Biochemist: The target is a CdiI C-terminal domain-containing protein from Enterobacterales.

Its sequence is: MDNLLLSWSTLQNGGSEKYPSWERVNNLLHSLKINSGCVTIDYLDNEGYLLSELQVRMDNGIYLVTMLDENDEIFTFWDPTQSNDKIDILGDYWPARQLTKDFDFVVKVFKEFFDTGNVSKELLN

The starting nanobody, numbered sequentially along its chain, is: QLQLVESGGGLVQAGGSMRLSCAASRNIPRYTMGWHRQAPGKQRELVAKIFRRKTDYADSVKGRFTISRDNTKNTVYLQMNSLKVEDTAVYYCAATGKLTGLEYWGQGTQVTVSS

The predicted pose of the binder on its target:
Amino acid sequence: MDNLLLSWSTLQNGGSEKYPSWERVNNLLHSLKINSGCVTIDYLDNEGYLLSELQVRMDNGIYLVTMLDENDEIFTFWDPTQSNDKIDILGDYWPARQLTKDFDFVVKVFKEFFDTGNVSKELLN
Amino acid sequence: QLQLVESGGGLVQAGGSMRLSCAASRNIPRYTMGWHRQAPGKQRELVAKIFRRKTDYADSVKGRFTISRDNTKNTVYLQMNSLKVEDTAVYYCAATGKLTGLEYWGQGTQVTVSS
Repeated sequence: MDNLLLSWSTLQNGGSEKYPSWERVNNLLHSLKINSGCVTIDYLDNEGYLLSELQVRMDNGIYLVTMLDENDEIFTFWDPTQSNDKIDILGDYWPARQLTKDFDFVVKVFKEFFDTGNVSKELLN
Repeated sequence: QLQLVESGGGLVQAGGSMRLSCAASRNIPRYTMGWHRQAPGKQRELVAKIFRRKTDYADSVKGRFTISRDNTKNTVYLQMNSLKVEDTAVYYCAATGKLTGLEYWGQGTQVTVSS
């Protein structure tokens, strides 16, 4: 159950940590509010193979949250009221409708994934 | 930041075997790991890839080459059997993040198959 791998990368530092506490993950998420970068949780099986992955990238106060499930499908935040204008997130362009400025949403998604290894389709699709 | 170092290349006679290794500087479960090769005057081509427990091979190497991984050593292998002169190339290890699309490449190791 607790085969989690936490990884992070900012301009100043990066690293990884097995079996992170939620407090540790939450602290890294809060550091993204002021430091552009990336935080990732990998859910691993007993042989170290990837089951699922959740990642957030932050650039200029804008968050891209993505999940890879066990069937190689990728899910993102989706707001159909936003434009399809492309926004640069750490050198990669994404439609605004897949991006959010809502940090509390990011934390909610990360907590659900931390606890279960998945995220409901009402949060990411 | 992810660094990949290939080893195990060299000269081998046709019909022989060789095993390439790719050591990664960090944990690799999230990456599609792969081997590519580039023969003189040709474009770089995918040879084999592995993600999770699923593997995929170029038609030209199926049945002769096997990709495998050791997650505890952060290492990927390419076992090459029944080598042919046309397998002569520089072999590169690559890692691609599924969510990011970011690619990391090793410097390559020369494999030369003599007749």

Structural biologist: All the structures and binding effects I describe are computed predictions, not laboratory measurements.

Biochemist: The first mutant is R53M, in the nanobody's CDR2. What does it change?

Structural biologist: R53 forms salt bridges with the target's D45 and E47 and rests against its Y49. With methionine, predicted affinity decreases sharply from that of the starting design. The mutant has no reliable placement on the target, probably because methionine, though long and flexible, has no charge to offer the two acids.

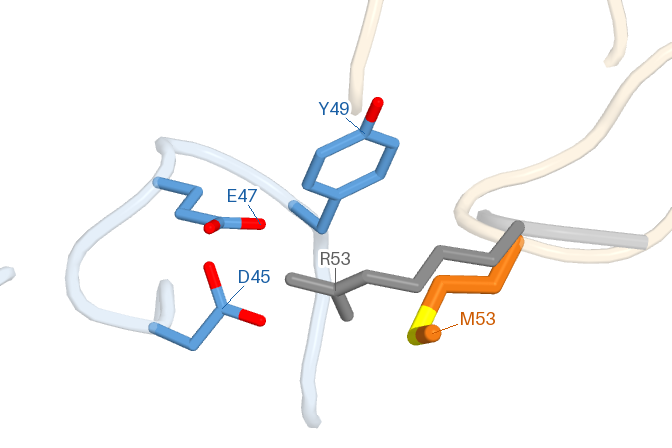
R53M overlaid on the earlier design's pose, with the old side chain gray, the new one orange, and target residues D45, E47 and Y49 blue. Only one of the repeated predictions is pictured each time, with dashes for its possible hydrogen bonds; the discussion ignores those that don't recur across predictions.

Biochemist: What about L99H, in CDR3?

Structural biologist: L99 lies against the target's E53, T66, L68 and I74, and its backbone hydrogen-bonds to target R57. The mutation is predicted to be harmful. No dependable complex emerges, and I suspect a flat, polar ring suits this partly hydrophobic patch less well than leucine.

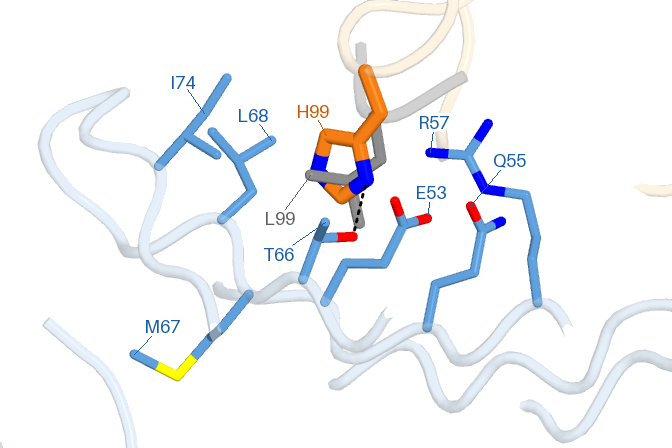
L99H with nearby target residues, including E53, T66, L68 and I74.

Biochemist: Back in CDR2, how does R53G fare?

Structural biologist: It removes the side chain that reaches the target's D45, E47 and Y49, and predicted affinity decreases greatly. The binding arrangement becomes uncertain. Glycine supplies neither charge nor packing, and may also loosen the loop.

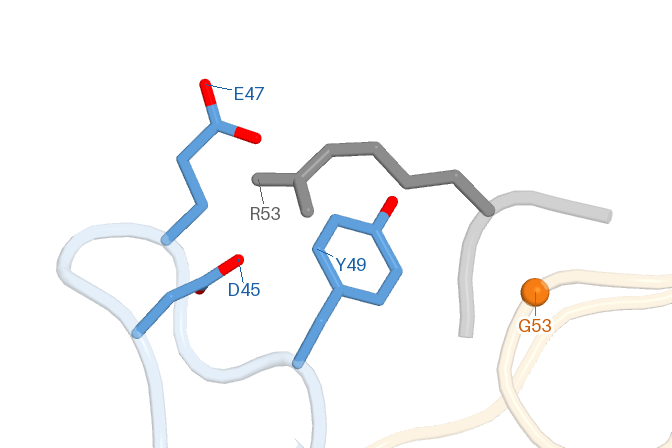
R53G beside target residues D45, E47 and Y49.

Biochemist: And R30L, in CDR1?

Structural biologist: R30 hydrogen-bonds to the target's S7, contacts its T40, and lies along its D42 and E53, forming salt bridges with both. Leucine is predicted to be harmful. Its contacts cannot be assigned with confidence, but a hydrocarbon side chain could replace neither the hydrogen bond nor the salt bridges.

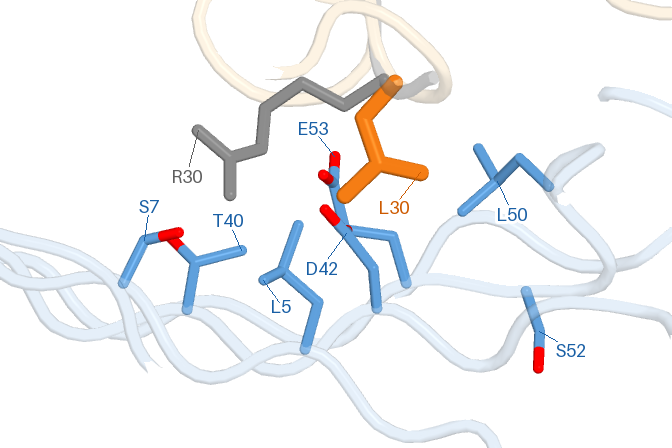
R30L overlaid on the earlier design's pose, near target residues S7, T40, D42 and E53.

Biochemist: What happens with R30K?

Structural biologist: This replaces the same arginine, between the target's S7, D42 and E53, with another positive residue. Predicted affinity decreases steeply, and no convincing pose remains. Charge alone seems insufficient: arginine's broad guanidinium group can engage several partners in a geometry that lysine's amine may not match.

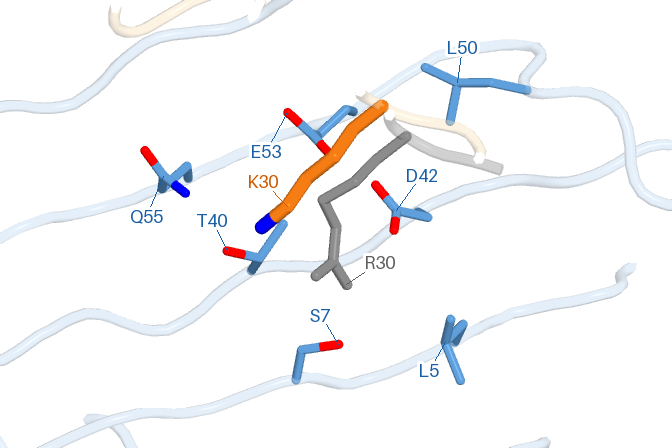
R30K among target residues including S7, T40, D42 and E53.

Biochemist: What does R52G do in CDR2?

Structural biologist: R52 hydrogen-bonds to the target backbone at L50, L51, D69 and E70, leans on E70, and forms a salt bridge with target D72. Glycine is predicted to be very harmful. The nanobody no longer has a clear placement, plausibly because one side chain supplies that entire network.

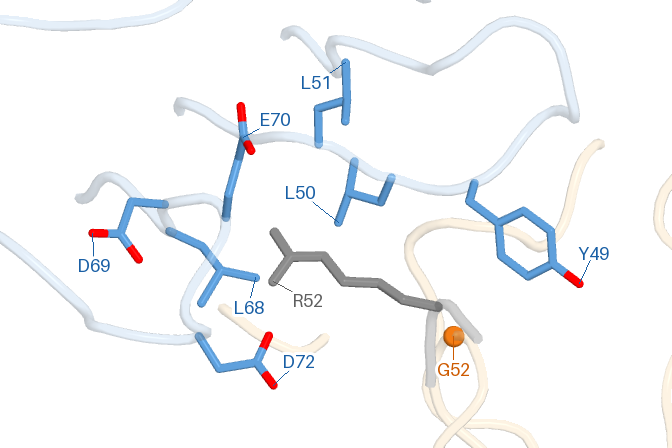
R52G with target residues including L50, L51, D69, E70 and D72.

Biochemist: And R52E at the same position?

Structural biologist: Here an acid replaces the arginine that holds the target's backbone and D72. There is a large decrease in predicted affinity, with no trustworthy complex. Glutamate cannot donate hydrogen bonds to backbone carbonyls and would probably repel D72.

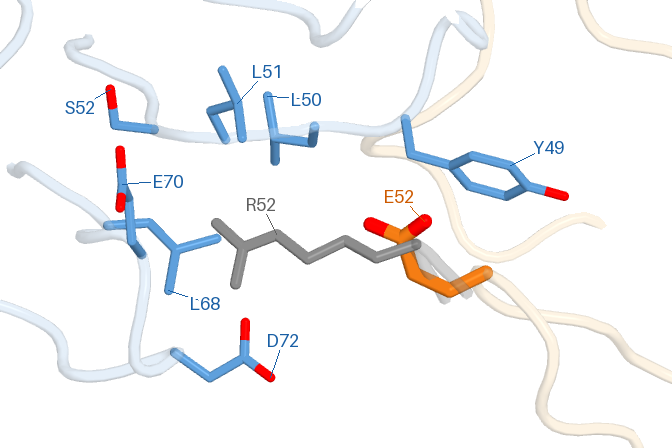
R52E near target residues L50, L51, E70 and D72.

Biochemist: How about T96K, in CDR3?

Structural biologist: T96 has no consistent contact with the target. Predicted affinity increases greatly, so this mutant replaces the start as the best design so far. K96 has no consistent partner either, so contacts do not explain the gain. Extra positive charge might suit this acidic surface, but that is conjecture.

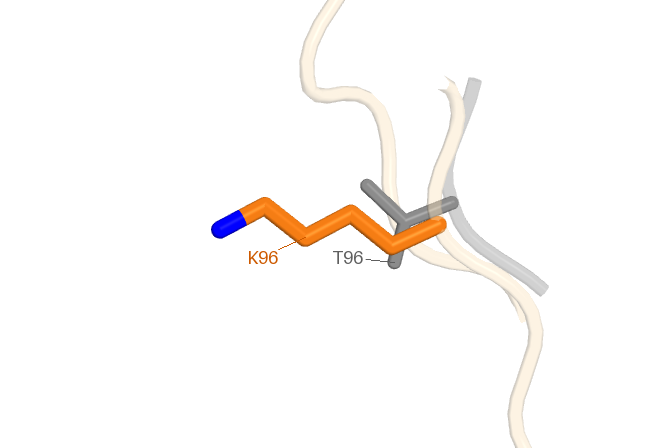
T96K, with no target residue close enough to be drawn.

Biochemist: With K96 carried forward, what does N27T do?

Structural biologist: N27, in CDR1, touches the target's L5 and hydrogen-bonds to its S16. The mutation is predicted to be harmful. Threonine keeps the L5 contact but loses the hydrogen bond, and the nanobody's R30 stops packing against target D42. The shorter, branched side chain may shift the loop.

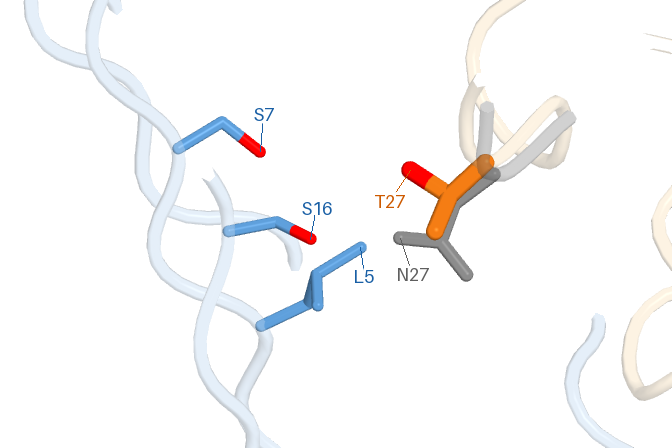
N27T beside target residues L5, S7 and S16.

Biochemist: And P29V, in the same loop?

Structural biologist: P29 sits against the target's L44. Predicted affinity decreases with valine. The L44 contact survives, but the nanobody's N27 loses its hydrogen bond to target S16, and its framework residue N71 loses its packing against target G48. That suggests a small change in how this design sits.

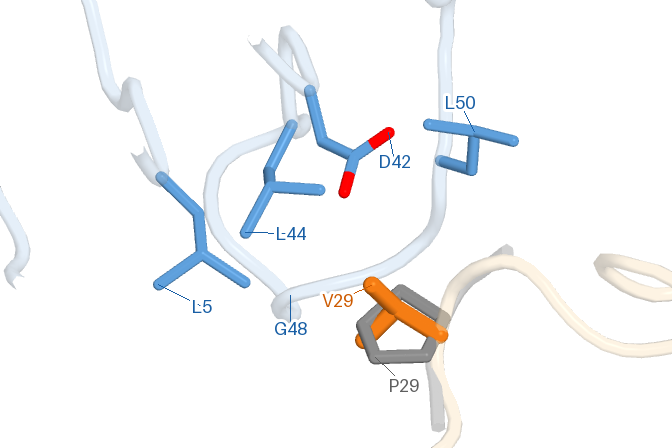
P29V with target residues L5, D42, L44, G48 and L50.

Biochemist: What comes of T55P, in CDR2?

Structural biologist: T55 makes no lasting contact with the target. Proline is predicted to be helpful, and it joins K96 in the best design so far. P55 also lacks a steady partner, leaving the gain unexplained by its contacts. Proline restricts the backbone and might favor a useful CDR2 shape.

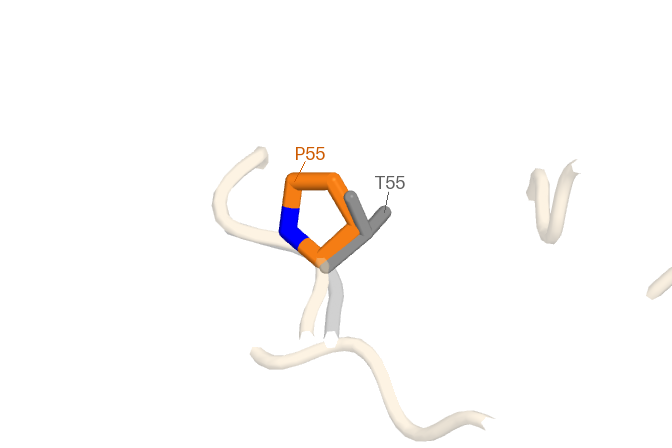
T55P, with no target residue near enough to appear.

Biochemist: On that background, how does F51I fare?

Structural biologist: In this design F51, in CDR2, nestles against the target's L50 and L68. Predicted affinity decreases sharply. Isoleucine only grazes target D72, and the neighboring nanobody residue R52 loses its hydrogen bond to the backbone of target E70. The aromatic ring probably both covers the leucines and helps position R52.

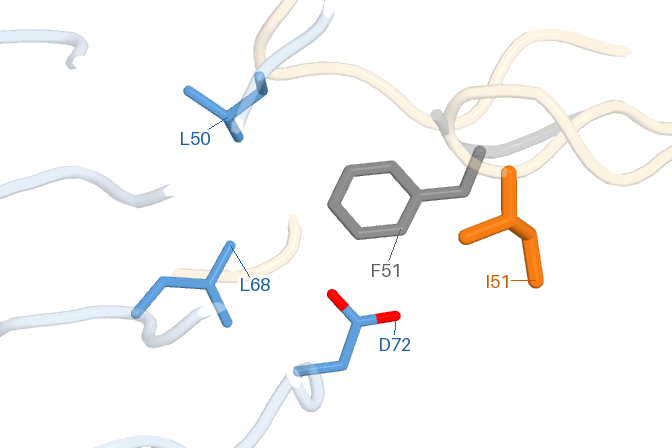
F51I beside target residues L50, L68 and D72.

Biochemist: What does P29V do with P55 present?

Structural biologist: P29 still rests on the target's L44. This time valine is predicted to be harmless, but it brings no gain and is not kept. It contacts target D42 and L44, and the nanobody's N71 again loses its packing against target G48. No hydrogen bond is lost from the nanobody's N27, though that need not explain the difference.

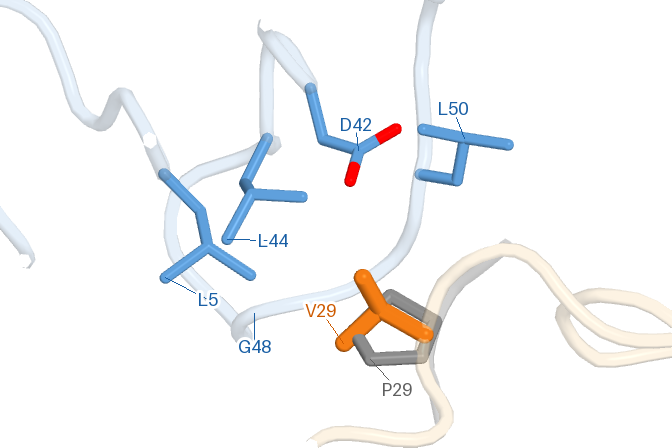
P29V in the design carrying P55, near target residues D42, L44 and G48.

Biochemist: What about R53N?

Structural biologist: The nanobody's R53 pairs with the target's D45 and E47 and lies against its Y49. Asparagine is predicted to be strongly harmful, and the complex is poorly defined. Like methionine and glycine, it is uncharged, which suggests this site needs a positive group with long reach.

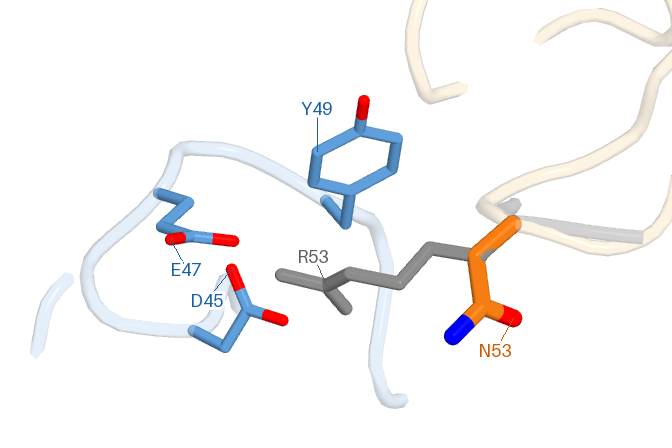
R53N overlaid on the earlier design's pose, with target residues D45, E47 and Y49.

Biochemist: And its neighbor, with R52Y?

Structural biologist: R52 ties together two stretches of target backbone and pairs with target D72. Predicted affinity decreases drastically, leaving no credible pose. Tyrosine offers bulk and a hydroxyl, but judging by all the substitutions here, the site seems to need arginine's charge and multiple hydrogen-bond donors.

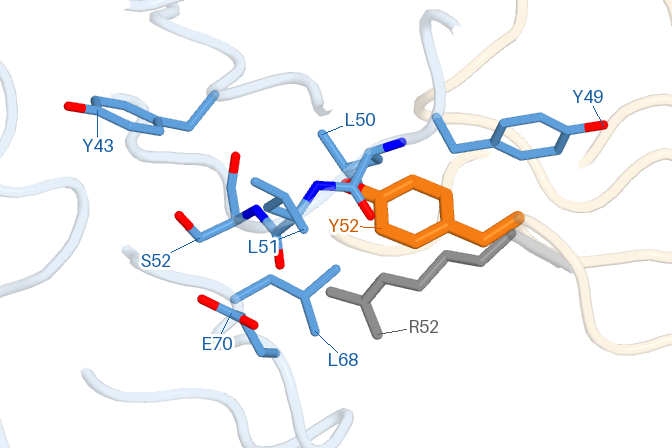
R52Y overlaid on the earlier design's pose, near target residues Y49, L50, L51 and E70.

Biochemist: How does L99S turn out?

Structural biologist: L99 now contacts the target's E53, Q55, T66, L68 and I74. Serine is predicted to be very harmful. The mutant cannot be placed reliably, but serine is probably too small and polar to cover this patch. Together with histidine, it points to a need for nonpolar packing.

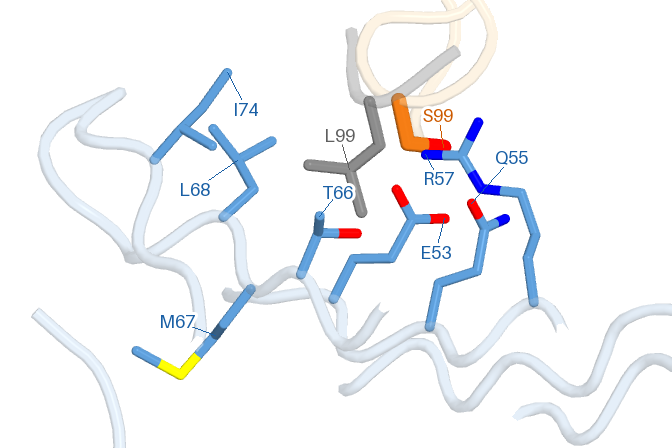
L99S overlaid on the earlier design's pose, near target residues E53, Q55, T66, L68 and I74.

Biochemist: What is the effect of R30V?

Structural biologist: R30 still bonds to the target's S7, D42 and E53. Predicted affinity decreases greatly. Valine retains only packing against D42, while the nanobody's P29 shifts from target L44 to G48. Losing the polar network is the likely cause, consistent with leucine and lysine also being poor substitutes.

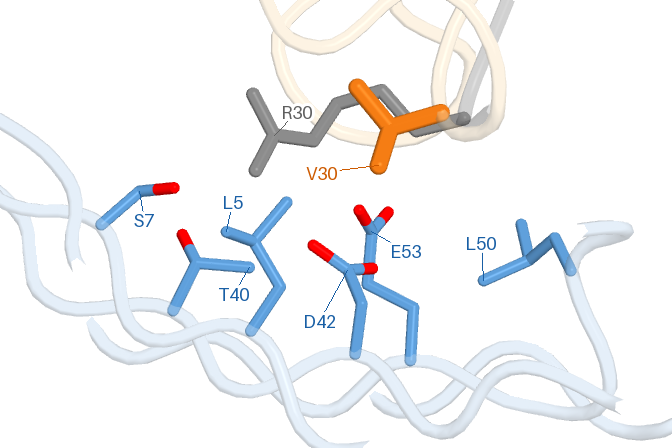
R30V among target residues including S7, T40, D42 and E53.

Biochemist: And R26T, also in CDR1?

Structural biologist: R26 has no regular partner on the target. Predicted affinity increases, so T26 joins P55 and K96 in the best design so far. Threonine makes no regular contact either, so the cause is unclear, though an effect on the loop's shape is possible.

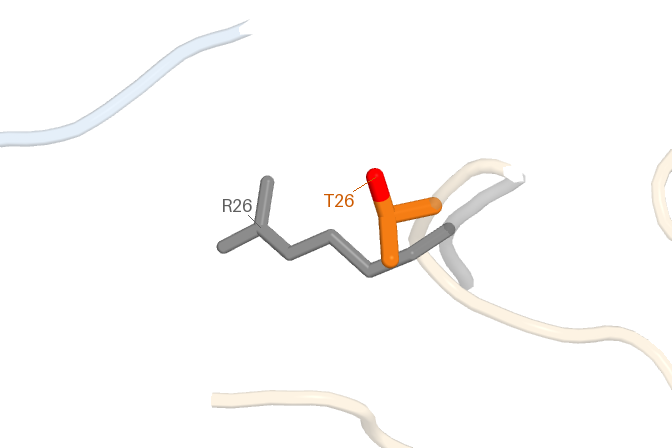
R26T, with no target residue close enough to be shown.

Biochemist: What does P29A do in that design?

Structural biologist: It replaces the proline lying against the target's L44. The mutation is predicted to be harmless, with affinity about unchanged, and proline stays. Alanine only brushes target L44, G48 and L50, and the nanobody's N27 loses its hydrogen bond to target S16. Neither that bond nor close packing here appears essential in this design.

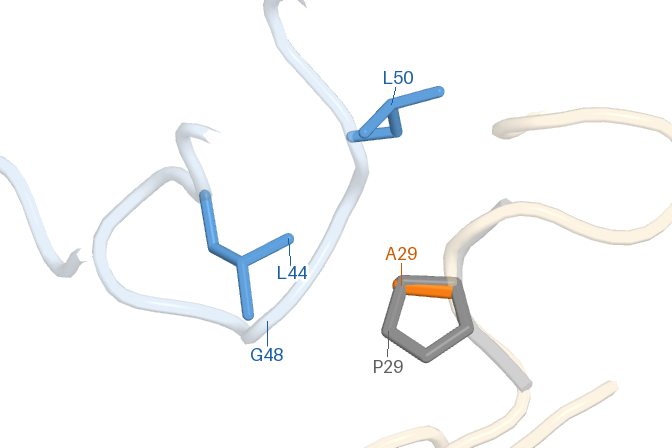
P29A beside target residues L44, G48 and L50.

Biochemist: Which design ranks highest overall?

Structural biologist: The one carrying R26T, T55P and T96K, which has a confidently modelled interface and far higher predicted affinity than the start.

Its sequence is: QLQLVESGGGLVQAGGSMRLSCAASTNIPRYTMGWHRQAPGKQRELVAKIFRRKPDYADSVKGRFTISRDNTKNTVYLQMNSLKVEDTAVYYCAAKGKLTGLEYWGQGTQVTVSS

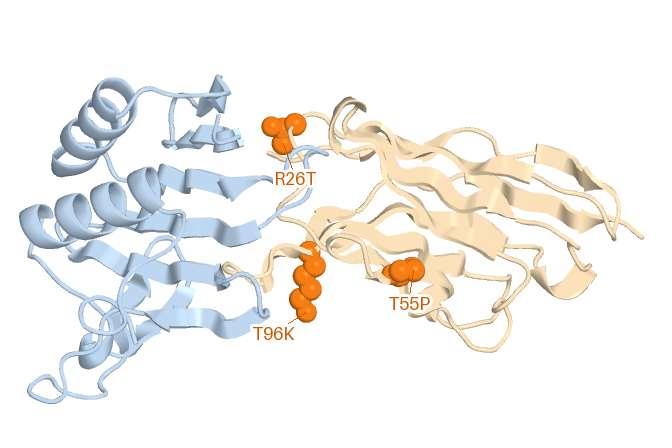
The whole final complex, with the target pale blue, the nanobody pale orange, and the side chains that differ from the start as orange spheres.

Biochemist: So what does this target want from a binder?

Structural biologist: The predictions favor three nanobody arginines set against its acidic surface. R30 engages the target's S7, D42 and E53, R52 holds its backbone and D72, and R53 pairs with its D45 and E47. Every replacement tried at these positions decreases predicted affinity, even lysine at position 30.

They also favor substantial nonpolar side chains at two nanobody positions: the aromatic F51 against target L50 and L68, and L99 against target T66, L68 and I74. Shrinking the first or making the second polar is best avoided. In CDR1, asparagine is preferred over threonine at position 27, while position 29 accepts valine or alanine in some backgrounds.

Away from the direct contacts, the predictions favor T26, P55 and K96 in the nanobody. Their mechanism is uncertain, but every predicted gain here comes from changing a loop residue with no steady target contact while keeping the charged and hydrophobic anchors intact.